Designing an antibody against a DUF4828 protein

A tyrosine stands out on this site, set in a loop between a strand aspartate and a second tyrosine. It belongs to a DUF4828 domain-containing protein from Liquorilactobacillus, and our binder is an antibody Fv with a heavy chain (HC) and a light chain (LC). Every structure and binding effect here is inferred by computation, not observed.

The target: MNISNRYIGKWNFKDDINGRVHILQITKTLNILIDNRELPGKIVHLDEKELLFLDTYGYHLRVDVSEDRPISLFDEADNQVYPVTRCENLGKTEVTKGK

The starting antibody: VH: EVQLVESGGGLIQPGGSLRLSCVVSGFTVSSFRMSWIRQAPGKGLEWVSVIETSGSTGYADSVKGRFTISRDSSQNTLYLQMNSLRAEDTAVYYCARVTRNSIAWGQGTLVTVSS VL: DIQMTQSPSPLSASVGDRVTITCQASQDFGTQVNWYQQKPGKAPKLLIHDADILEAGVPSRFSGSGSGTDFTFTISSLQPEDIATYYCQQQYGYKLTFGGGTKVEIK

This is the structural model for those sequences.
């Protein structure tokens, strides 16, 4: 069983001020992207309950898991905990390609 | 609304001591990385010191051993204790809240070190 | 030690000119460079973060580009209110490093 698989994917979270939706992406190689921009850093802890990432600014991101599913993101830079949900991937129906 | 208000600047002789204060509002001083940044008259911006949310501190080499950053959460205030002041410490000192993407600045307080 | 080398300094241009300021980092920091505008007697104001992301409310004539060690800040058509000193800034860990500044003047 690969512990990292529960973290891999795209996760929605909202800032509390504006209600804007942001996307956390965790790749198969455990790179972190926020809103499609890579956040440089390294994984400093990973288990079945949490992923802890240290960015190059020296801030931690922590993804917490309940029942094998990410439920929250703590961002130290903002001093905020954000509930997360998996991005709903609306597959495109077959459309006529621009010809 | 985030506000940072510096005070405690003034004229001091070389070798003297001075404590700067920065009262913050709109956030808790201990919940964010806080820094002091200075600017000598007519010169560029220079980072001076940081205190992390953990309480860990860091200093520029030019001030290490002479300056001490601290905070008091009950007064929501950041401090910079400056000892053994030198002419090259003459600057406007800015209090700063540092996040990943931005710095929130105060308006600064002037420290002049002159005989 | 991390250094940010900024050029030109100073810079004179006419209203309507394209202004280009460059900043070279001593180490590769990806896109982790910000640009600030400072007017006399005021605190610096963030214009661009992460090399090319324009801050809300900042006019579209301002732009940034670059990654690695070479970064560029551009004013596409200089306006009188753009007279200021401009700084590139980098952060690695908790340390902040600023370029030397570029004073932009109208000739």

Numbering is sequential along each chain, and residues without HC or LC are the target's. Our tyrosine is Tyr57, flanked by Asp55 and Tyr59. Nearby lie a loop from Arg37 to Pro40 and an acidic stretch from Asp75 to Asn79. Each mutant is built on, and compared with, the current lead, initially the starting antibody.

What happens with HC Ser31Ala and LC Tyr94Leu? Predicted affinity falls. In CDR-H1, the serine packs against Asn79 and hydrogen-bonds to it, while alanine, lacking a hydroxyl, only grazes it. The CDR-L3 mutation removes a faint touch on Tyr57. Either could be responsible.

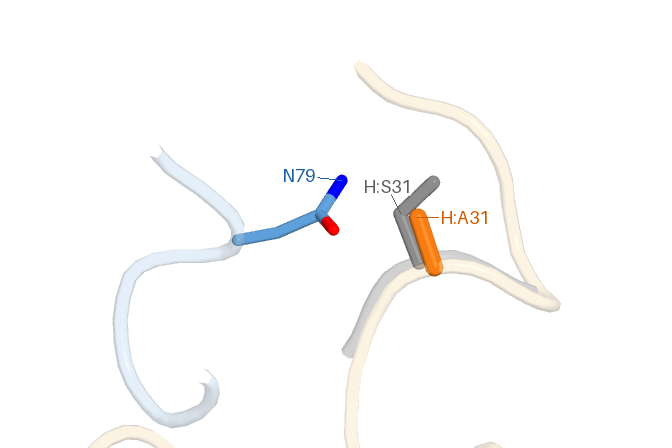
HC Ser31Ala beside Asn79, with the old side chain gray, the new one orange and the target blue. In every panel, a dashed line is a polar contact in that particular model; the text goes by what most predictions agree on, which may be fewer bonds.

How does HC Arg33Tyr fare in CDR-H1? It brings a large predicted loss. Both side chains pack against Tyr59, but the hydrogen bond shifts from the backbone of Tyr57 to that of Gly58. Perhaps a rigid, neutral ring suits this spot less than a flexible, positive chain.

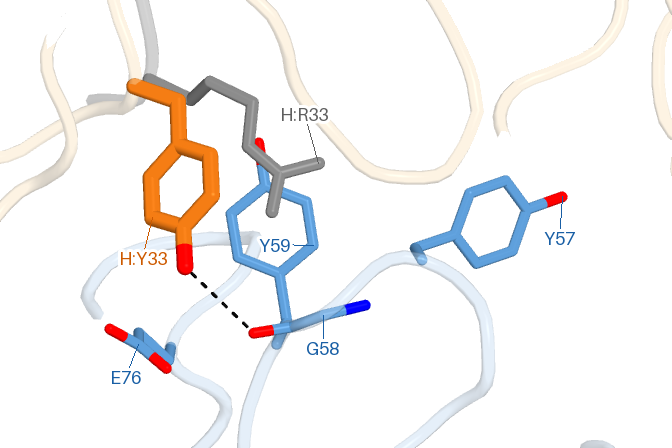
HC Arg33Tyr with Tyr57, Gly58, Tyr59 and Glu76.

Suppose we combine HC Ser31Asp and Arg100Lys with LC Tyr92Arg and Gly93Thr? The mutant ranks far worse and has no reliable bound model. In the current lead, HC Arg100 of CDR-H3 forms salt bridges with Asp55 and Asp75 while lying against Leu39, Tyr57, Tyr59 and Ala77. Lysine keeps the charge but lacks the flat, many-donor guanidinium. The other mutations alter contacts with Asn79 and Thr56, so the cause may be shared.

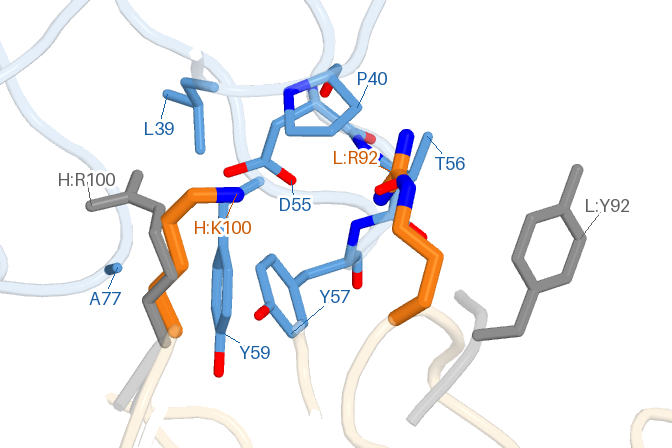
HC Arg100Lys and LC Tyr92Arg, overlaid on the lead's pose, near Asp55, Thr56, Tyr57 and Tyr59.

What about HC Arg100His with LC Thr31Glu, Ile53Gln and Gln91Phe? Predicted affinity is much lower, and the placement is uncertain. Histidine, short and mostly neutral, is unlikely to bridge both aspartates. The LC mutations also change residues touching Arg37 and Tyr57.

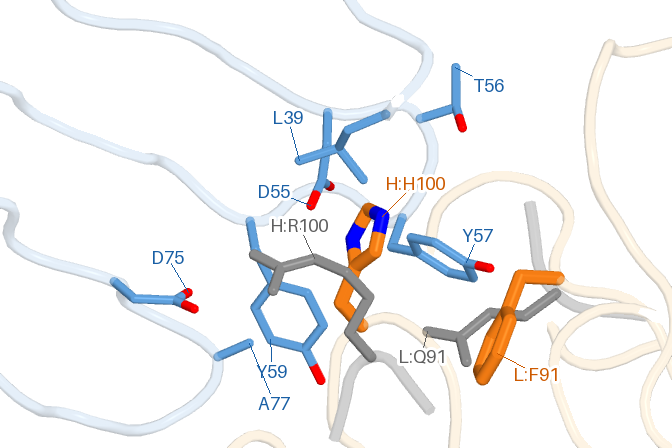
HC Arg100His and LC Gln91Phe, overlaid on the lead's pose, near Asp55, Tyr57, Tyr59 and Asp75.

What does LC Gln32Arg do in CDR-L1? Predicted affinity rises, and this mutant becomes the current lead. Its own contacts do not explain why: glutamine packs against Pro40 and Tyr57 and hydrogen-bonds to Thr56 and Tyr57, whereas arginine merely brings a like charge near Arg37. The benefit may be indirect, since HC Arg33 gains a hydrogen bond to Tyr59 and LC Thr31 now rests on Tyr57.

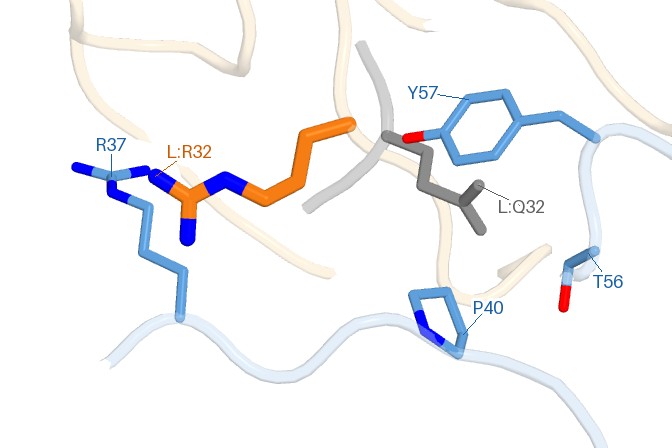
LC Gln32Arg with Arg37, Pro40, Thr56 and Tyr57.

And if we pair HC Arg33Lys with LC Val33Pro? The mutant ranks better, and both mutations carry forward. Lysine gives up arginine's hydrogen bonds to Tyr57 and Tyr59 but still packs on Tyr59; LC position 33 has no lasting target contact either way. Elsewhere, the HC Thr99 backbone bonds to Tyr59, while LC Arg32 bonds to the Glu38 backbone and, through its own backbone, to Tyr57. The loops may be settling better, through either mutation.

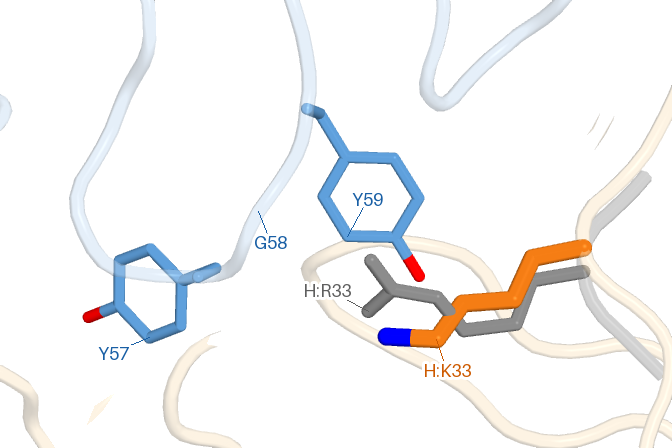
HC Arg33Lys with Tyr57, Gly58 and Tyr59.

Where do HC Phe32Ser and Arg100Leu take us, together with LC Asp50Ser and Asp52Glu? To a steep predicted loss, with no dependable pose. Leucine cannot pair with the target's aspartates, and serine has no ring to lay against Asp78 and Asn79. In CDR-L2, both salt bridges to Arg37 are also at stake, one acid being removed and the other lengthened.

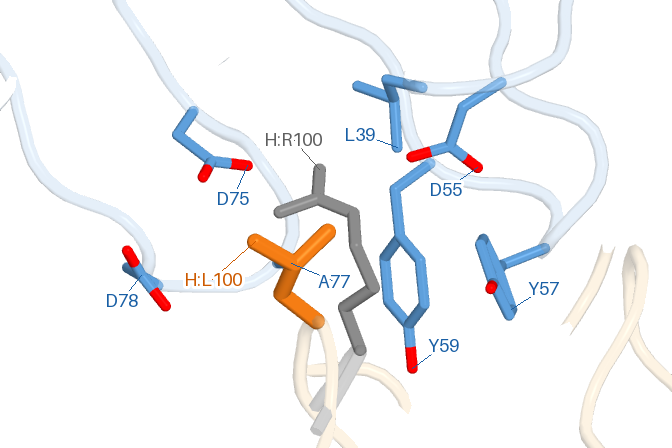
HC Arg100Leu, overlaid on the lead's pose, among Asp55, Tyr57, Tyr59 and Asp75.

How do LC Thr31Ile and Asp50Asn perform? They underperform badly in silico. Asparagine retains the backbone hydrogen bond to Arg37 but, being neutral, loses the salt bridge. Isoleucine keeps threonine's packing on Tyr57 but not on Thr56. The recently gained bonds from HC Thr99 and LC Arg32 vanish too. The missing charge is a plausible cause, though it is not tested alone.

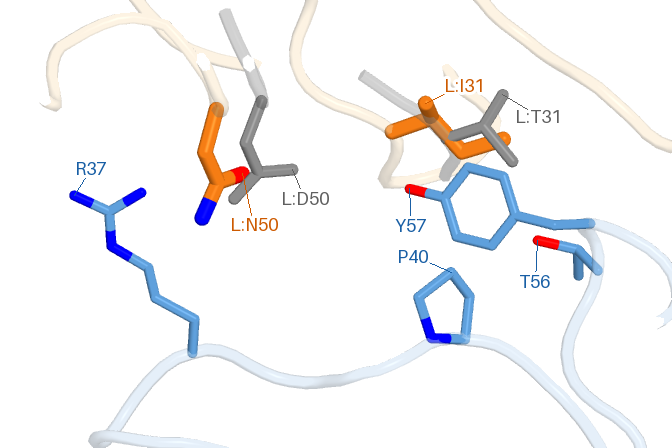
LC Thr31Ile and Asp50Asn with Arg37, Pro40, Thr56 and Tyr57.

What follows from HC Glu52Gly and LC Gly30Ala? Predicted affinity is lower. The CDR-H2 glutamate only brushes Gly58, and glycine loses that touch, while the CDR-L1 alanine packs more fully on Pro40. These contacts say little; exchanging glycines may alter loop shape or flexibility.

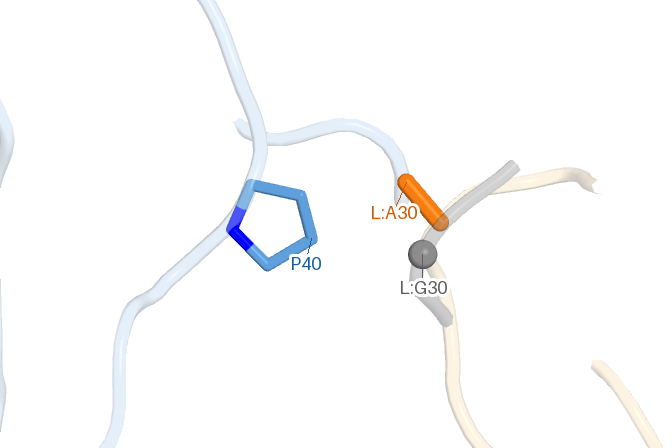
LC Gly30Ala beside Pro40.

Take HC Thr99Ile and Arg100Lys, neighbors in CDR-H3: what results? Predicted affinity falls sharply, and the bound arrangement is unclear. Threonine packs on Ala77 and bonds to Tyr59 through its backbone, and the bulkier isoleucine could disturb that fit. Alternatively, lysine's single amine may serve two aspartates poorly.

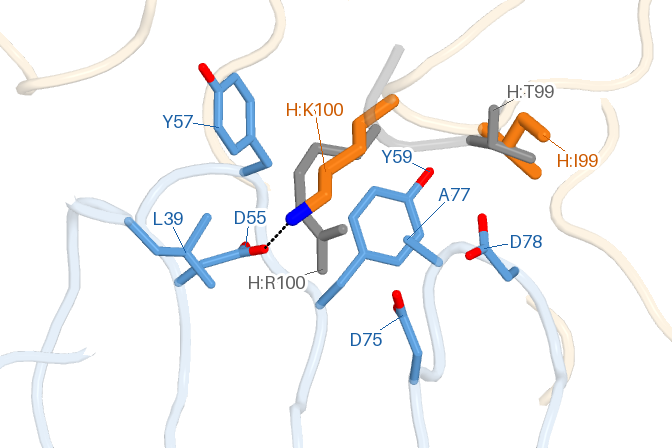
HC Arg100Lys and Thr99Ile with Asp55, Tyr59, Asp75 and Ala77.

What of HC Phe32Ile on its own? It ranks far worse. The CDR-H1 phenylalanine lies against Asp78 and Asn79, whereas isoleucine only skims Glu76 and Ala77. A new hydrogen bond from HC Ser31 to Asn79 does not compensate. The position seems to need the ring's reach and flat face, beyond mere hydrophobicity.

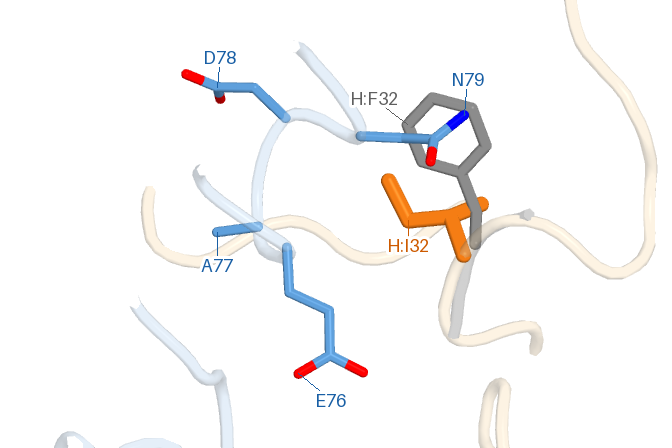
HC Phe32Ile with Glu76, Ala77, Asp78 and Asn79.

What comes of LC Ala51Thr, Ile53Lys, Tyr94Asp and Leu96Ile? A predicted gain, and all four join the current lead. Positions 51, 94 and 96 make no persistent target contact before or after. In CDR-L2, lysine replaces isoleucine's packing on Arg37 with a nearby like charge, while LC Arg32 now packs against Arg37. That new packing may help, but the gain is largely unexplained and belongs to the group.

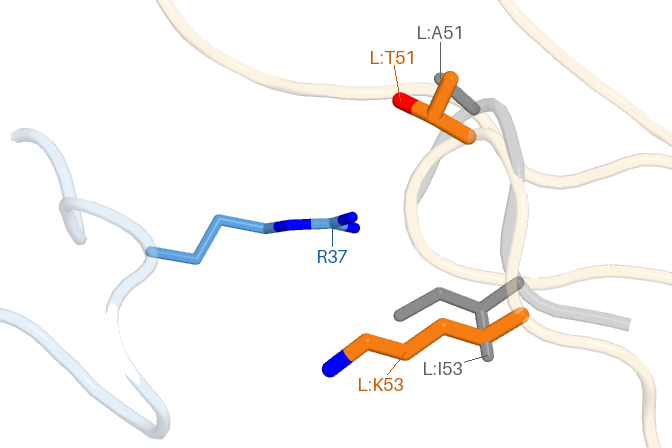
LC Ile53Lys and Ala51Thr near Arg37.

How does the antibody respond to HC Phe32Leu, Val98Ile and Arg100Asn plus LC Gln91Glu? Predicted affinity is far lower, with no trustworthy complex. The ring against Asp78 and the charge between the aspartates both go. HC Val98, through its backbone, and LC Gln91 each hydrogen-bond to Tyr59, so its partners are altered too.

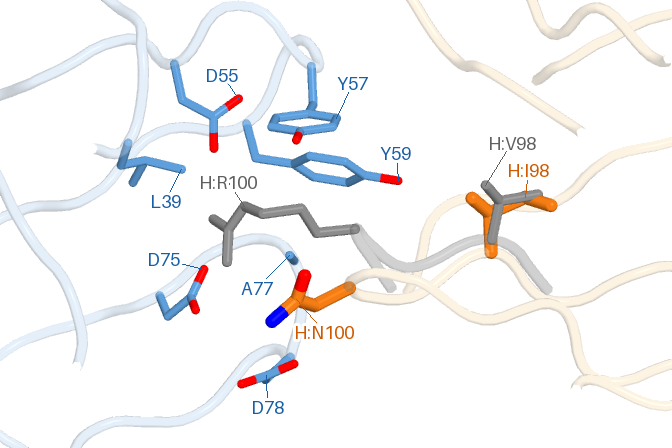
HC Arg100Asn and Val98Ile, overlaid on the lead's pose, near Asp55, Tyr59 and Asp75.

What does HC Ser31Lys bring? Predicted affinity is about the same, so the current lead stays. Serine now only packs on Asn79, and lysine does likewise, its charge finding no salt bridge.

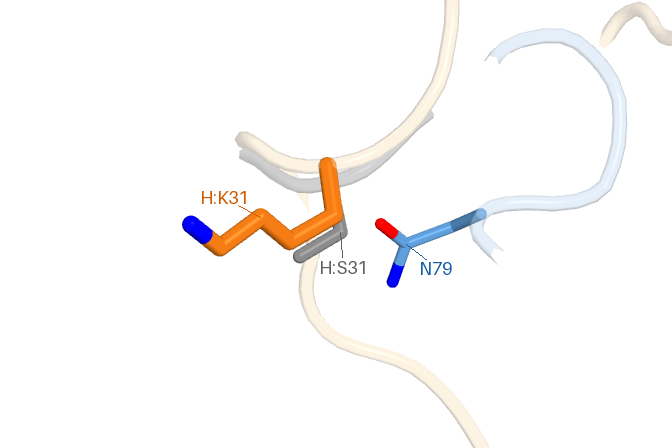
HC Ser31Lys beside Asn79.

And HC Arg100Asp with LC Gly93Ala? The pair underperforms severely in silico and cannot be placed with confidence. An aspartate would probably be repelled by Asp55 and Asp75. In CDR-L3, glycine makes a backbone-to-backbone hydrogen bond with Thr56, which even a methyl group might hinder.

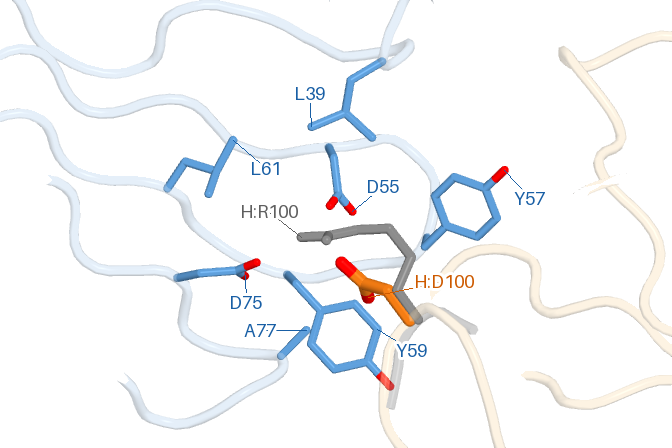
HC Arg100Asp, overlaid on the lead's pose, among Asp55, Tyr57, Tyr59 and Asp75.

How about HC Ser31Tyr? The ranking is essentially unchanged, and serine stays. Tyrosine packs on Asn79 just as serine and lysine do, suggesting a position with room to spare and little to gain from bulk.

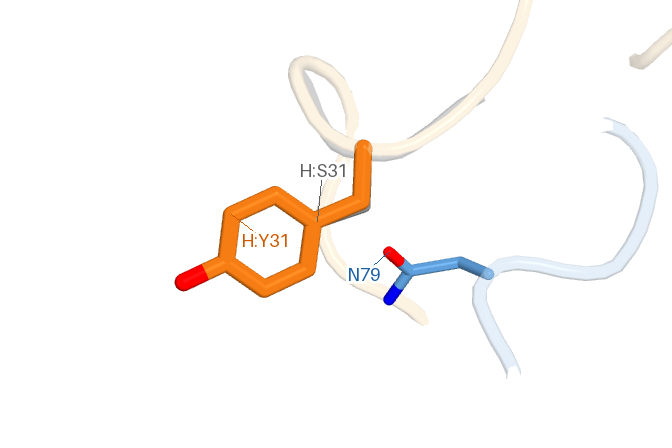
HC Ser31Tyr beside Asn79.

What if we make HC Thr53Asn and Val98Ser with LC Thr31Val and Asp52Gly? Predicted affinity falls a long way, and the pose is doubtful. The original residues bond to Glu76, bond to Tyr59, pack on Thr56 and Tyr57, and pair with Arg37, respectively. No single culprit emerges, but keeping HC Arg100 is evidently not enough.

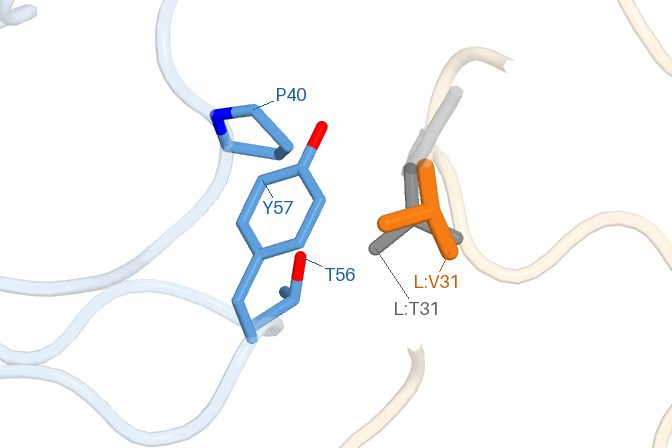
LC Thr31Val with Pro40, Thr56 and Tyr57.

What happens with HC Arg100Trp and LC Gly93His? This mutant ranks far worse, without a credible bound model. Tryptophan offers a flat surface for the tyrosines but no charge for the aspartates, and histidine may crowd the backbone bond to Thr56.

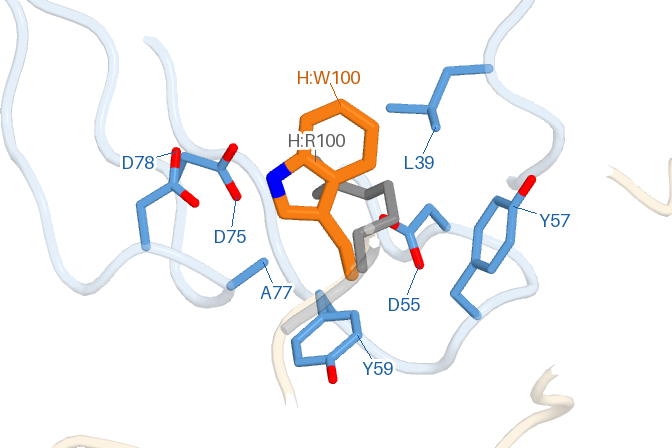
HC Arg100Trp, overlaid on the lead's pose, among Asp55, Tyr57, Tyr59 and Asp75.

The best design overall carries HC Arg33Lys and LC Gln32Arg, Val33Pro, Ala51Thr, Ile53Lys, Tyr94Asp and Leu96Ile. Its predicted affinity is far higher than at the start, and its interface is confidently modelled.

The final antibody: VH: EVQLVESGGGLIQPGGSLRLSCVVSGFTVSSFKMSWIRQAPGKGLEWVSVIETSGSTGYADSVKGRFTISRDSSQNTLYLQMNSLRAEDTAVYYCARVTRNSIAWGQGTLVTVSS VL: DIQMTQSPSPLSASVGDRVTITCQASQDFGTRPNWYQQKPGKAPKLLIHDTDKLEAGVPSRFSGSGSGTDFTFTISSLQPEDIATYYCQQQYGDKITFGGGTKVEIK

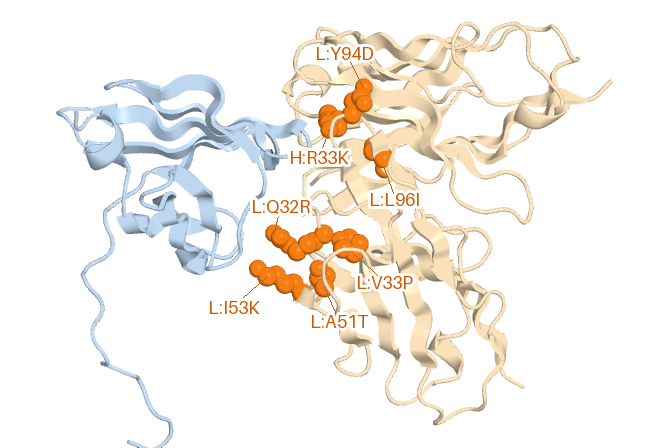
The final complex, with the target pale blue, the binder pale orange and the changed side chains as orange spheres.

So what does this target want? The predictions favor arginine at HC 100, reaching Asp55 and Asp75 while lying against Tyr57 and Tyr59. Every mutant replacing it ranks far worse, although none changes it alone. They also favor phenylalanine at HC 32 against Asp78 and Asn79, a flexible positive side chain at HC 33 on Tyr59, and arginine at LC 32 beside Arg37 and Glu38.

With less direct support, they favor aspartates at LC 50 and 52 for Arg37, glycine at LC 93 against Thr56, and keeping the hydrogen bonds from HC Thr53 to Glu76 and from HC Val98 and LC Gln91 to Tyr59. HC 31 accepts serine, lysine or tyrosine. The predictions argue against isoleucine at HC 32, tyrosine at HC 33, and combinations that strip the target's Asp55, Asp75 or Arg37 of their oppositely charged partners.